Scientist: The site on this bacterial HTH hxlR-type domain-containing protein is a nonpolar helical surface bordered by basic side chains and a loop of serine and glycine. How does a minibinder cover the greasy part while suiting its polar edges?

The target sequence is: MPVPDGGGCGADHATSEVRRVLDRVGDKWSVLILGTLSGGPLRFTELLHGISGISQRMLTLNLRQLERDGLVSRTVHAVVPPRVDYELTDLGRTLLPPVLALVQWAMENTDEIQGHREGFDAQAAGGQA

The starting binder, our initial reference, is: PSAEELLRFLDRFEKAFERYIERNPGKFNGDFDPDTPEGEEVQIIRIALRTVRNQKEYIRAQQ

Predicted structure:
Amino acid sequence: MPVPDGGGCGADHATSEVRRVLDRVGDKWSVLILGTLSGGPLRFTELLHGISGISQRMLTLNLRQLERDGLVSRTVHAVVPPRVDYELTDLGRTLLPPVLALVQWAMENTDEIQGHREGFDAQAAGGQA
Amino acid sequence: PSAEELLRFLDRFEKAFERYIERNPGKFNGDFDPDTPEGEEVQIIRIALRTVRNQKEYIRAQQ
């Protein structure tokens, strides 16, 4: 029976809001959903078709999480048949510049990163020979 | 940051993404396979460029 050091007050910080934001920025599907919604409200099927390779299950899970974090809102319009739109919140829009900065950094550095990865893998394979 | 600062910031991203696409025409001119690393990159960069442009329009509309 482990007893945590540092007391019980720290247990409520196991999943910090800073970490939640970092999890969203580090998740490809979340990033692609946020970017795709940058042009205004979209229906589920428009998102599904606008993001190549995403499954319906992954889109559903990511939209639920983004809504839970207050980055995306879901609106049901009273029309026949009912229309459901997903849209960036004001908070969600403030996350776009940081995300774009990370994409730019990755774009500019991907060749150097790949070179390092190849060197690492070659040393591991050479050790086997 | 002010709207003007944000627009200048986004303009630098837009130019960077545009230059990358221009330098890689074989990669960006045509269909891509999202299940390959190259195709994933193409989708990310295309969506990023569209996002920059949309966010600039949004900021301008708020003024």

Colleague: We can compare mutants, though the structures and binding effects are all computed, with none tested by experiment.

Scientist: Tyr58, on the binder's second helix, rests against target Arg93. What does Y58E do?

Colleague: Predicted affinity decreases. Glu58 hardly reaches Arg93, although binder Gln55 gains contact with target Leu96. Opposite charges might have paired, but no salt bridge appears, so the ring's packing is probably lost for little return. The reference stays.

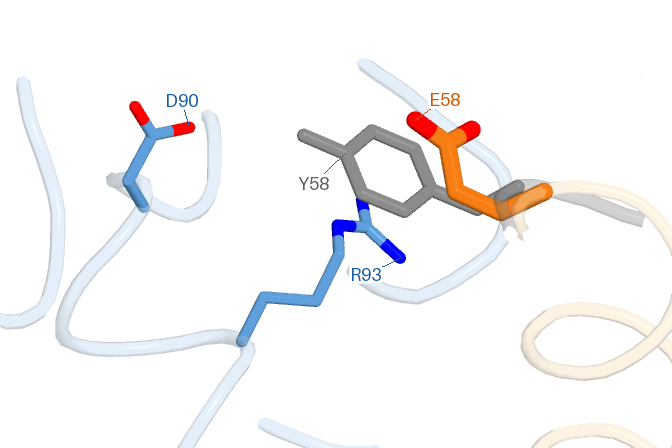
Y58E beside target Asp90 and Arg93, with the old side chain gray, the new one orange and target residues blue. Only one of the repeated predictions is pictured each time, with dashes for its possible hydrogen bonds; a bond that most other predictions lack is treated as absent in the text.

Scientist: On the same helix, Arg50 grazes target Ser38. What about R50M?

Colleague: That swap is expected to enhance affinity, and the mutant becomes the reference. Met50 lightly brushes target Gly35, Thr36 and Ser38. An uncharged chain may sit more easily there, but such faint contacts explain little.

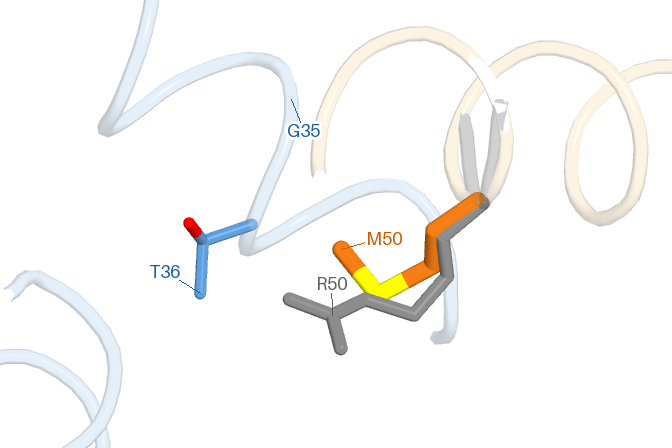
R50M with target Gly35 and Thr36.

Scientist: With Met50 in place, Tyr58 still leans on target Arg93. How does Y58E fare here?

Colleague: Predicted affinity decreases sharply. Glu58 again makes only glancing contact with Arg93. Binder Gln55 adds a hydrogen bond to that arginine's backbone and contact with target Leu96, apparently too little to replace the ring.

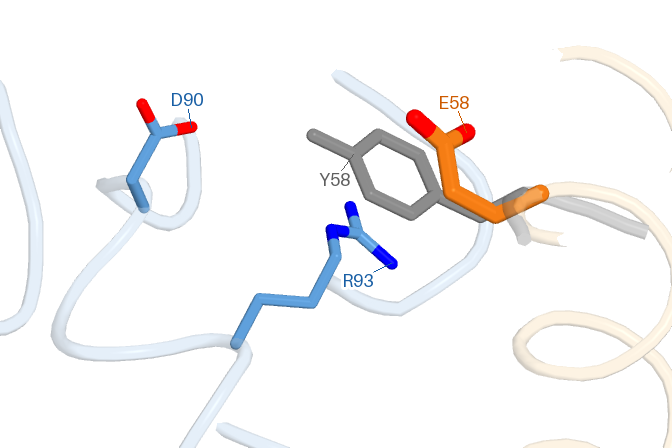
Y58E near target Asp90 and Arg93.

Scientist: And Y58R, replacing that same ring against Arg93 with a positive side chain?

Colleague: It is expected to reduce affinity greatly. Arg58 does lie against target Arg93, but brings like charges together, which probably costs more than the packing provides. Binder Gln55 gains target Leu96, while binder Leu6 loses target Pro97. Neither charge matches tyrosine, so Tyr58 stays.

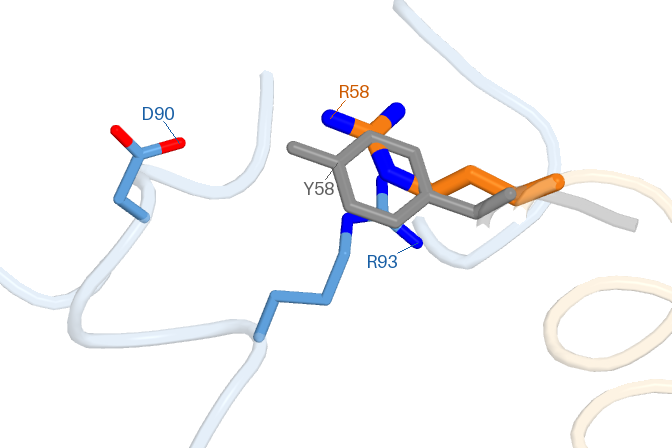
Y58R with target Asp90 and Arg93.

Scientist: In the binder's loop, Phe32 contacts target Ser52. What happens with F32W?

Colleague: Predicted affinity decreases. Trp32 finds no lasting contact with the target, and binder Leu6 comes away from target Pro97. The larger ring may not fit where phenylalanine does, and the reference keeps Phe32.

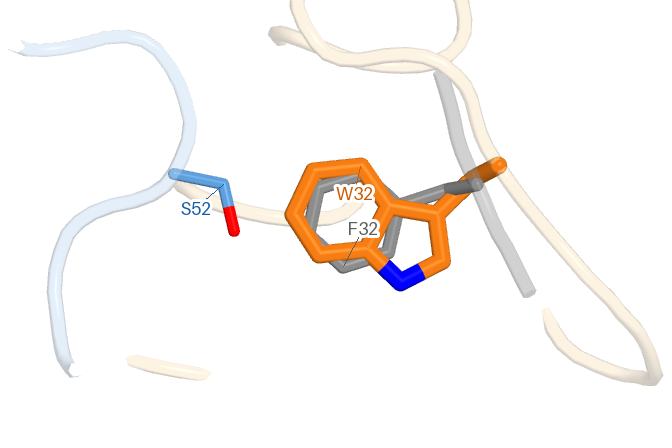
F32W beside target Ser52.

Scientist: Ile44, on the second helix, sits against target Val103. What does I44D give?

Colleague: A large decrease in predicted affinity. Asp44 loses Val103 and only skims target Leu32. The likely cost is twofold: hydrophobic packing disappears, and a carboxylate that prefers water faces a nonpolar surface. Ile44 is retained.

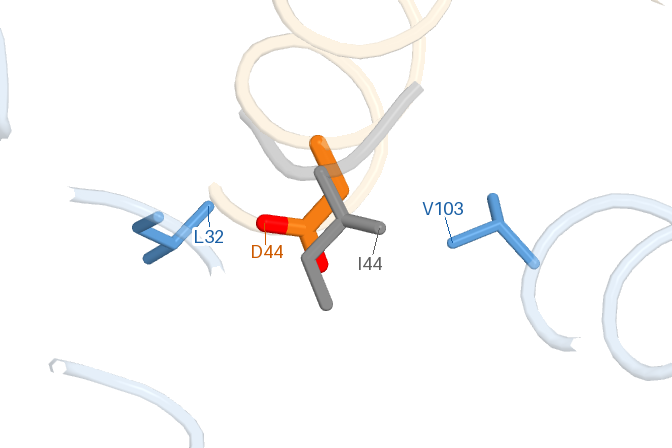
I44D with target Leu32 and Val103.

Scientist: On the binder's first helix, Phe9 lies against target Pro97. How about F9E?

Colleague: Predicted affinity increases, so Glu9 joins Met50 in the reference. Glu9 scarcely meets Pro97, and binder Leu6 loses its contact with that proline too, so the contacts don't account for the gain. Perhaps this peripheral position suits a charged, well-hydrated side chain.

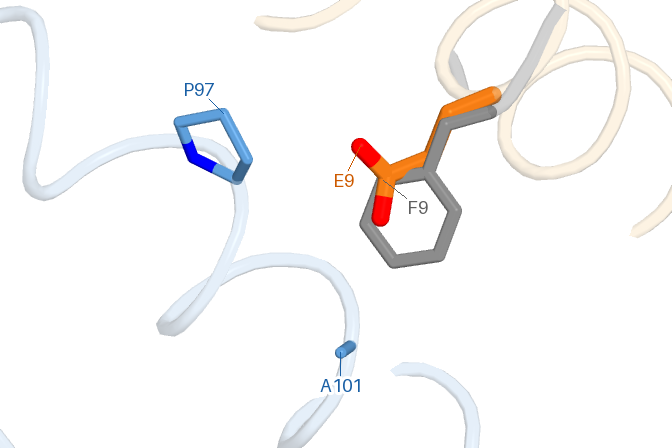
F9E near target Pro97 and Ala101.

Scientist: Ala48, on the second helix, just reaches target Leu100 and Val103, while Tyr58 rests on target Arg93. What does A48I/Y58W do?

Colleague: Together they are expected to reduce affinity substantially, and neither is kept. Ile48 presses against Leu100 and Val103, and Trp58 holds on to Arg93. However, binder Phe17, Ile44 and Ile45 lose target Leu100, Val103 and Met107, respectively. Added bulk may wedge the surfaces apart, but the blame can't be assigned to either swap alone.

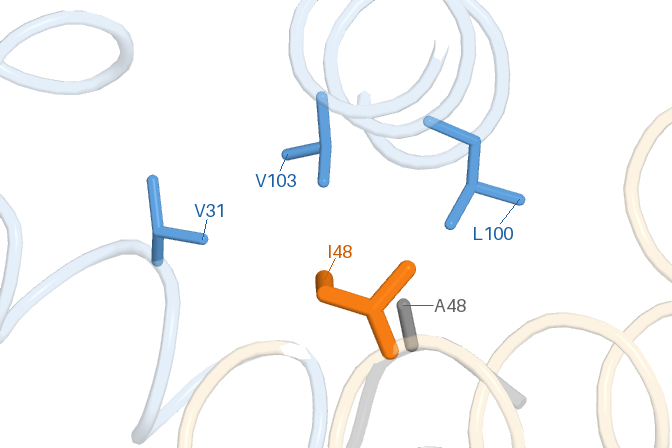
A48I with target Val31, Leu100 and Val103.

Scientist: Asn29, in the binder's loop, has no consistent contact with the target. What about N29A?

Colleague: Predicted affinity is essentially unchanged. Ala29 doesn't engage the target either, which suggests this side chain matters little to the interface. The reference keeps Asn29.

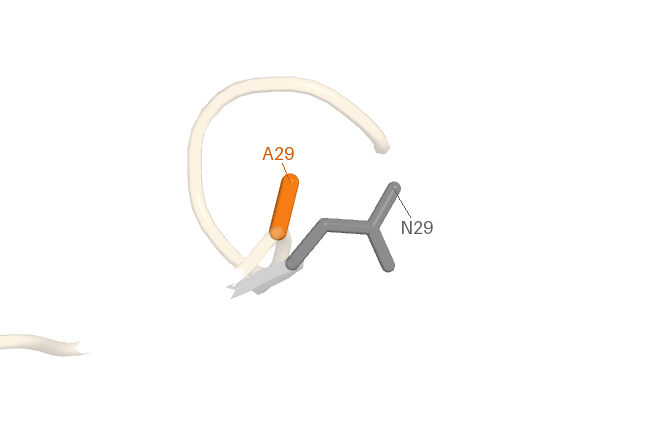
N29A, with no target residue near enough to be drawn.

Scientist: Back at Ala48, with its light touch on target Leu100 and Val103, what does A48L do?

Colleague: It leaves predicted affinity about level. Leu48 nestles against target Val31, Leu100 and Val103, but binder Phe17, Ile44 and Thr51 lose target Gln104, Val103 and Leu100, respectively. The new packing seems to come at the neighbors' expense, and Ala48 stays. Since leucine branches differently from isoleucine, this doesn't settle what hurt A48I/Y58W.

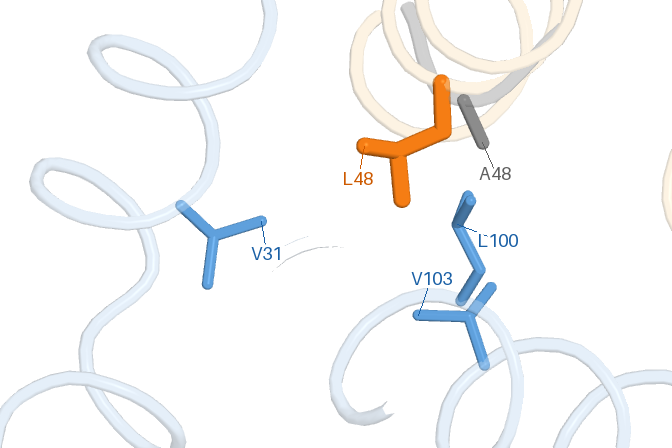
A48L beside target Val31, Leu100 and Val103.

Scientist: Phe17, on the first helix, touches target Leu100, Val103, Gln104 and Met107. How does F17L fare?

Colleague: The swap is expected to reduce affinity. Leu17 keeps only Met107. Binder Phe13 picks up Val103 and Met107 but leaves target Ala101, binder Ala16 loses Gln104, and binder Met50 settles against target Thr36. Leucine is hydrophobic too, so the breadth of the aromatic ring is probably what counts. Phe17 remains.

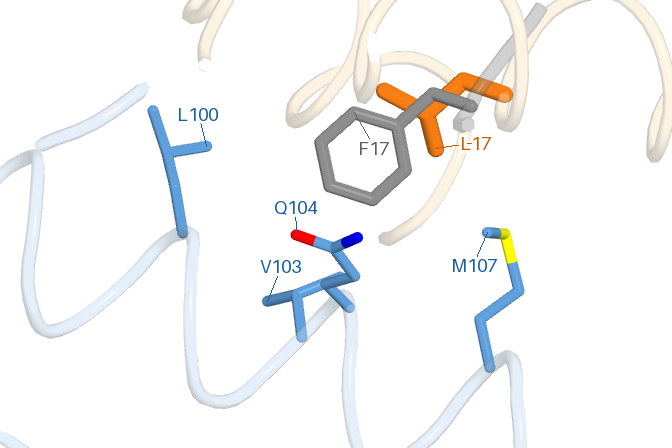
F17L with target Leu100, Val103, Gln104 and Met107.

Scientist: On the second helix, Glu40 forms a salt bridge with target Lys28. Binder Gln43 contacts target Leu32, Ile51 and Ser52, and hydrogen-bonds to the Ser52 backbone. What happens with E40R/Q43I?

Colleague: Predicted affinity decreases, and the reference stands. Arg40 puts a positive charge near Lys28. Ile43 touches only Ser52, and its side chain cannot hydrogen-bond. Binder Pro34 also loses Ser52. Either lost polar interaction could contribute, and this mutant doesn't separate them.

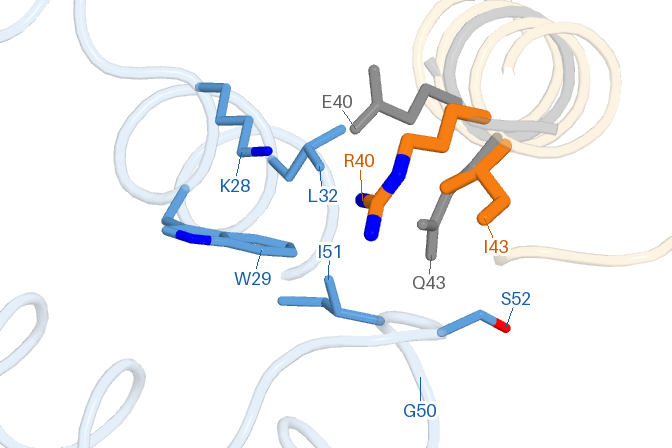
E40R/Q43I among target residues including Lys28, Leu32, Ile51 and Ser52.

Scientist: Leu6, on the first helix, now has no stable target contact, and Val52, on the second, lies against target Leu100. What does L6Q/V52A do?

Colleague: The pair is expected to enhance affinity, and both swaps enter the reference. Gln6 also stays clear of the target, while Ala52 only grazes Leu100, so no added contact explains the gain. Glutamine may suit an exposed position, or alanine, which favors helices more than valine does, may steady the second helix. Neither can be credited individually.

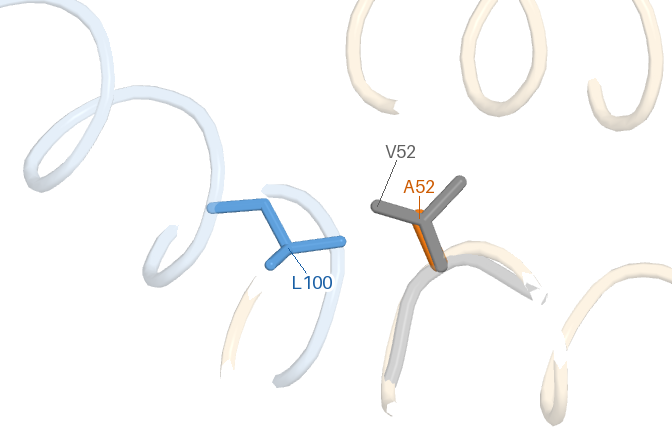
V52A beside target Leu100.

Scientist: Binder Met50 still brushes target Gly35, Thr36 and Ser38. What if M50R restores the arginine?

Colleague: Predicted affinity hardly moves, and Met50 stays. Arg50 just skims Ser38, and binder Phe32 loses target Ser52. Methionine's earlier advantage may therefore depend on the rest of the binder.

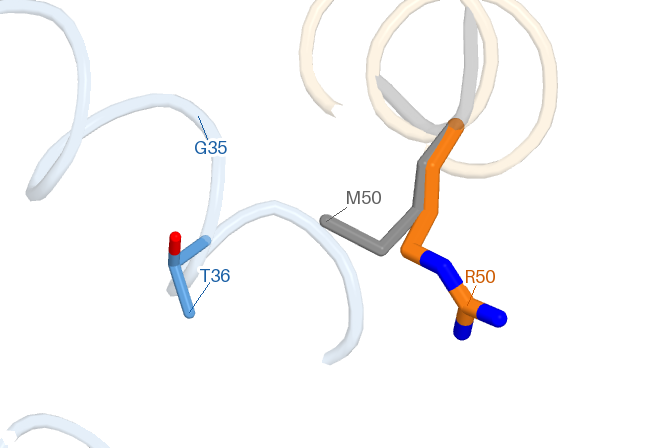
M50R with target Gly35 and Thr36.

Scientist: Ile45, on the second helix, contacts target Met107. What about I45Y?

Colleague: No appreciable change in affinity is expected. Tyr45 keeps Met107 and adds target Val103. There seems to be room for a ring but no net benefit from it, so Ile45 remains.

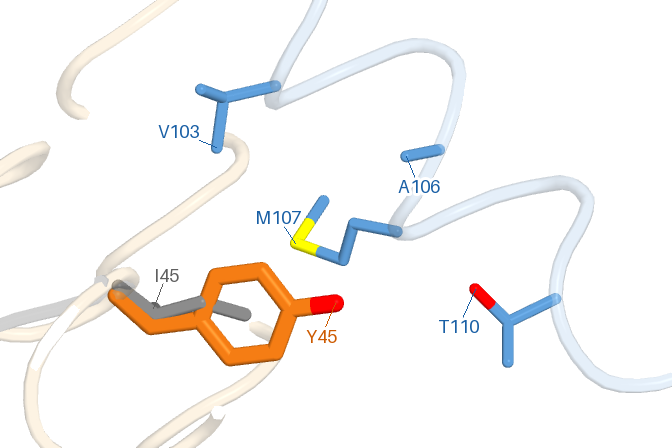
I45Y near target Val103, Ala106, Met107 and Thr110.

Scientist: Phe13, on the first helix, spans target Pro97, Leu100, Ala101 and Gln104. How does F13M compare?

Colleague: Predicted affinity stays about the same. Met13 retains only Leu100 and Ala101, which suggests that covering those two is enough here. The reference keeps Phe13.

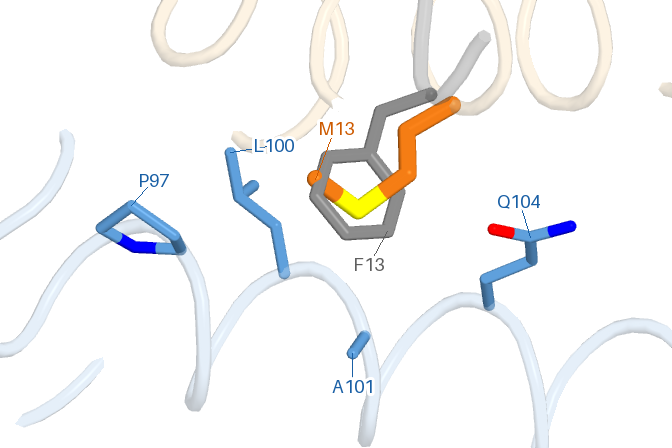
F13M with target Pro97, Leu100, Ala101 and Gln104.

Scientist: Which design comes out best overall?

Colleague: The L6Q/F9E/R50M/V52A mutant, whose predicted affinity is far above that of the starting binder and whose interface is modeled with confidence.

Its sequence is: PSAEEQLRELDRFEKAFERYIERNPGKFNGDFDPDTPEGEEVQIIRIALMTARNQKEYIRAQQ

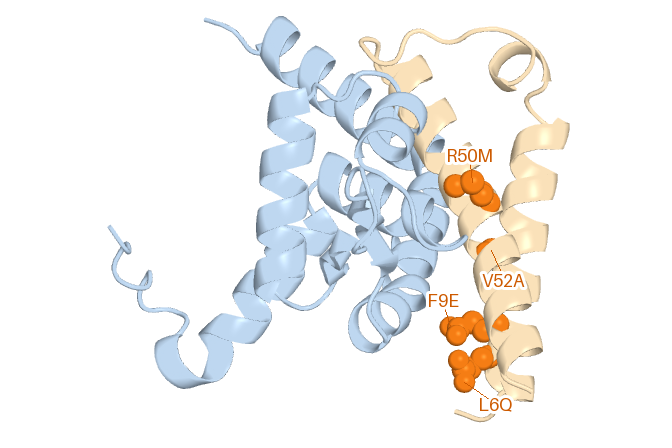
The final complex, with the target pale blue, the binder pale orange and the side chains changed by L6Q/F9E/R50M/V52A as orange spheres.

Scientist: So what does this target want from a binder?

Colleague: The predictions favor a hydrophobic face over target Leu100, Val103 and Met107, with a broad aromatic ring at binder position 17 and a nonpolar chain at 44. Positions 13 and 45 are more accommodating, accepting methionine and tyrosine, respectively.

Around that face, they favor binder Tyr58 against target Arg93 and binder Phe32 against target Ser52. They also favor keeping Glu40 and Gln43 together, paired with target Lys28 and the Ser52 backbone. Binder Thr51, Asn54 and Gln55 hydrogen-bond to target Gly35, Ser38 and Arg93 in the model, though no swap tests them. Elsewhere on the binder, the preference is for Glu9 and for Gln6 combined with Ala52, while the case for Met50 is less consistent.

The predictions argue against aspartate at 44, either charge at 58, leucine at 17 and tryptophan at 32, and they show no reward for more bulk at 48. Extra contact at one position is best judged alongside what its neighbors give up.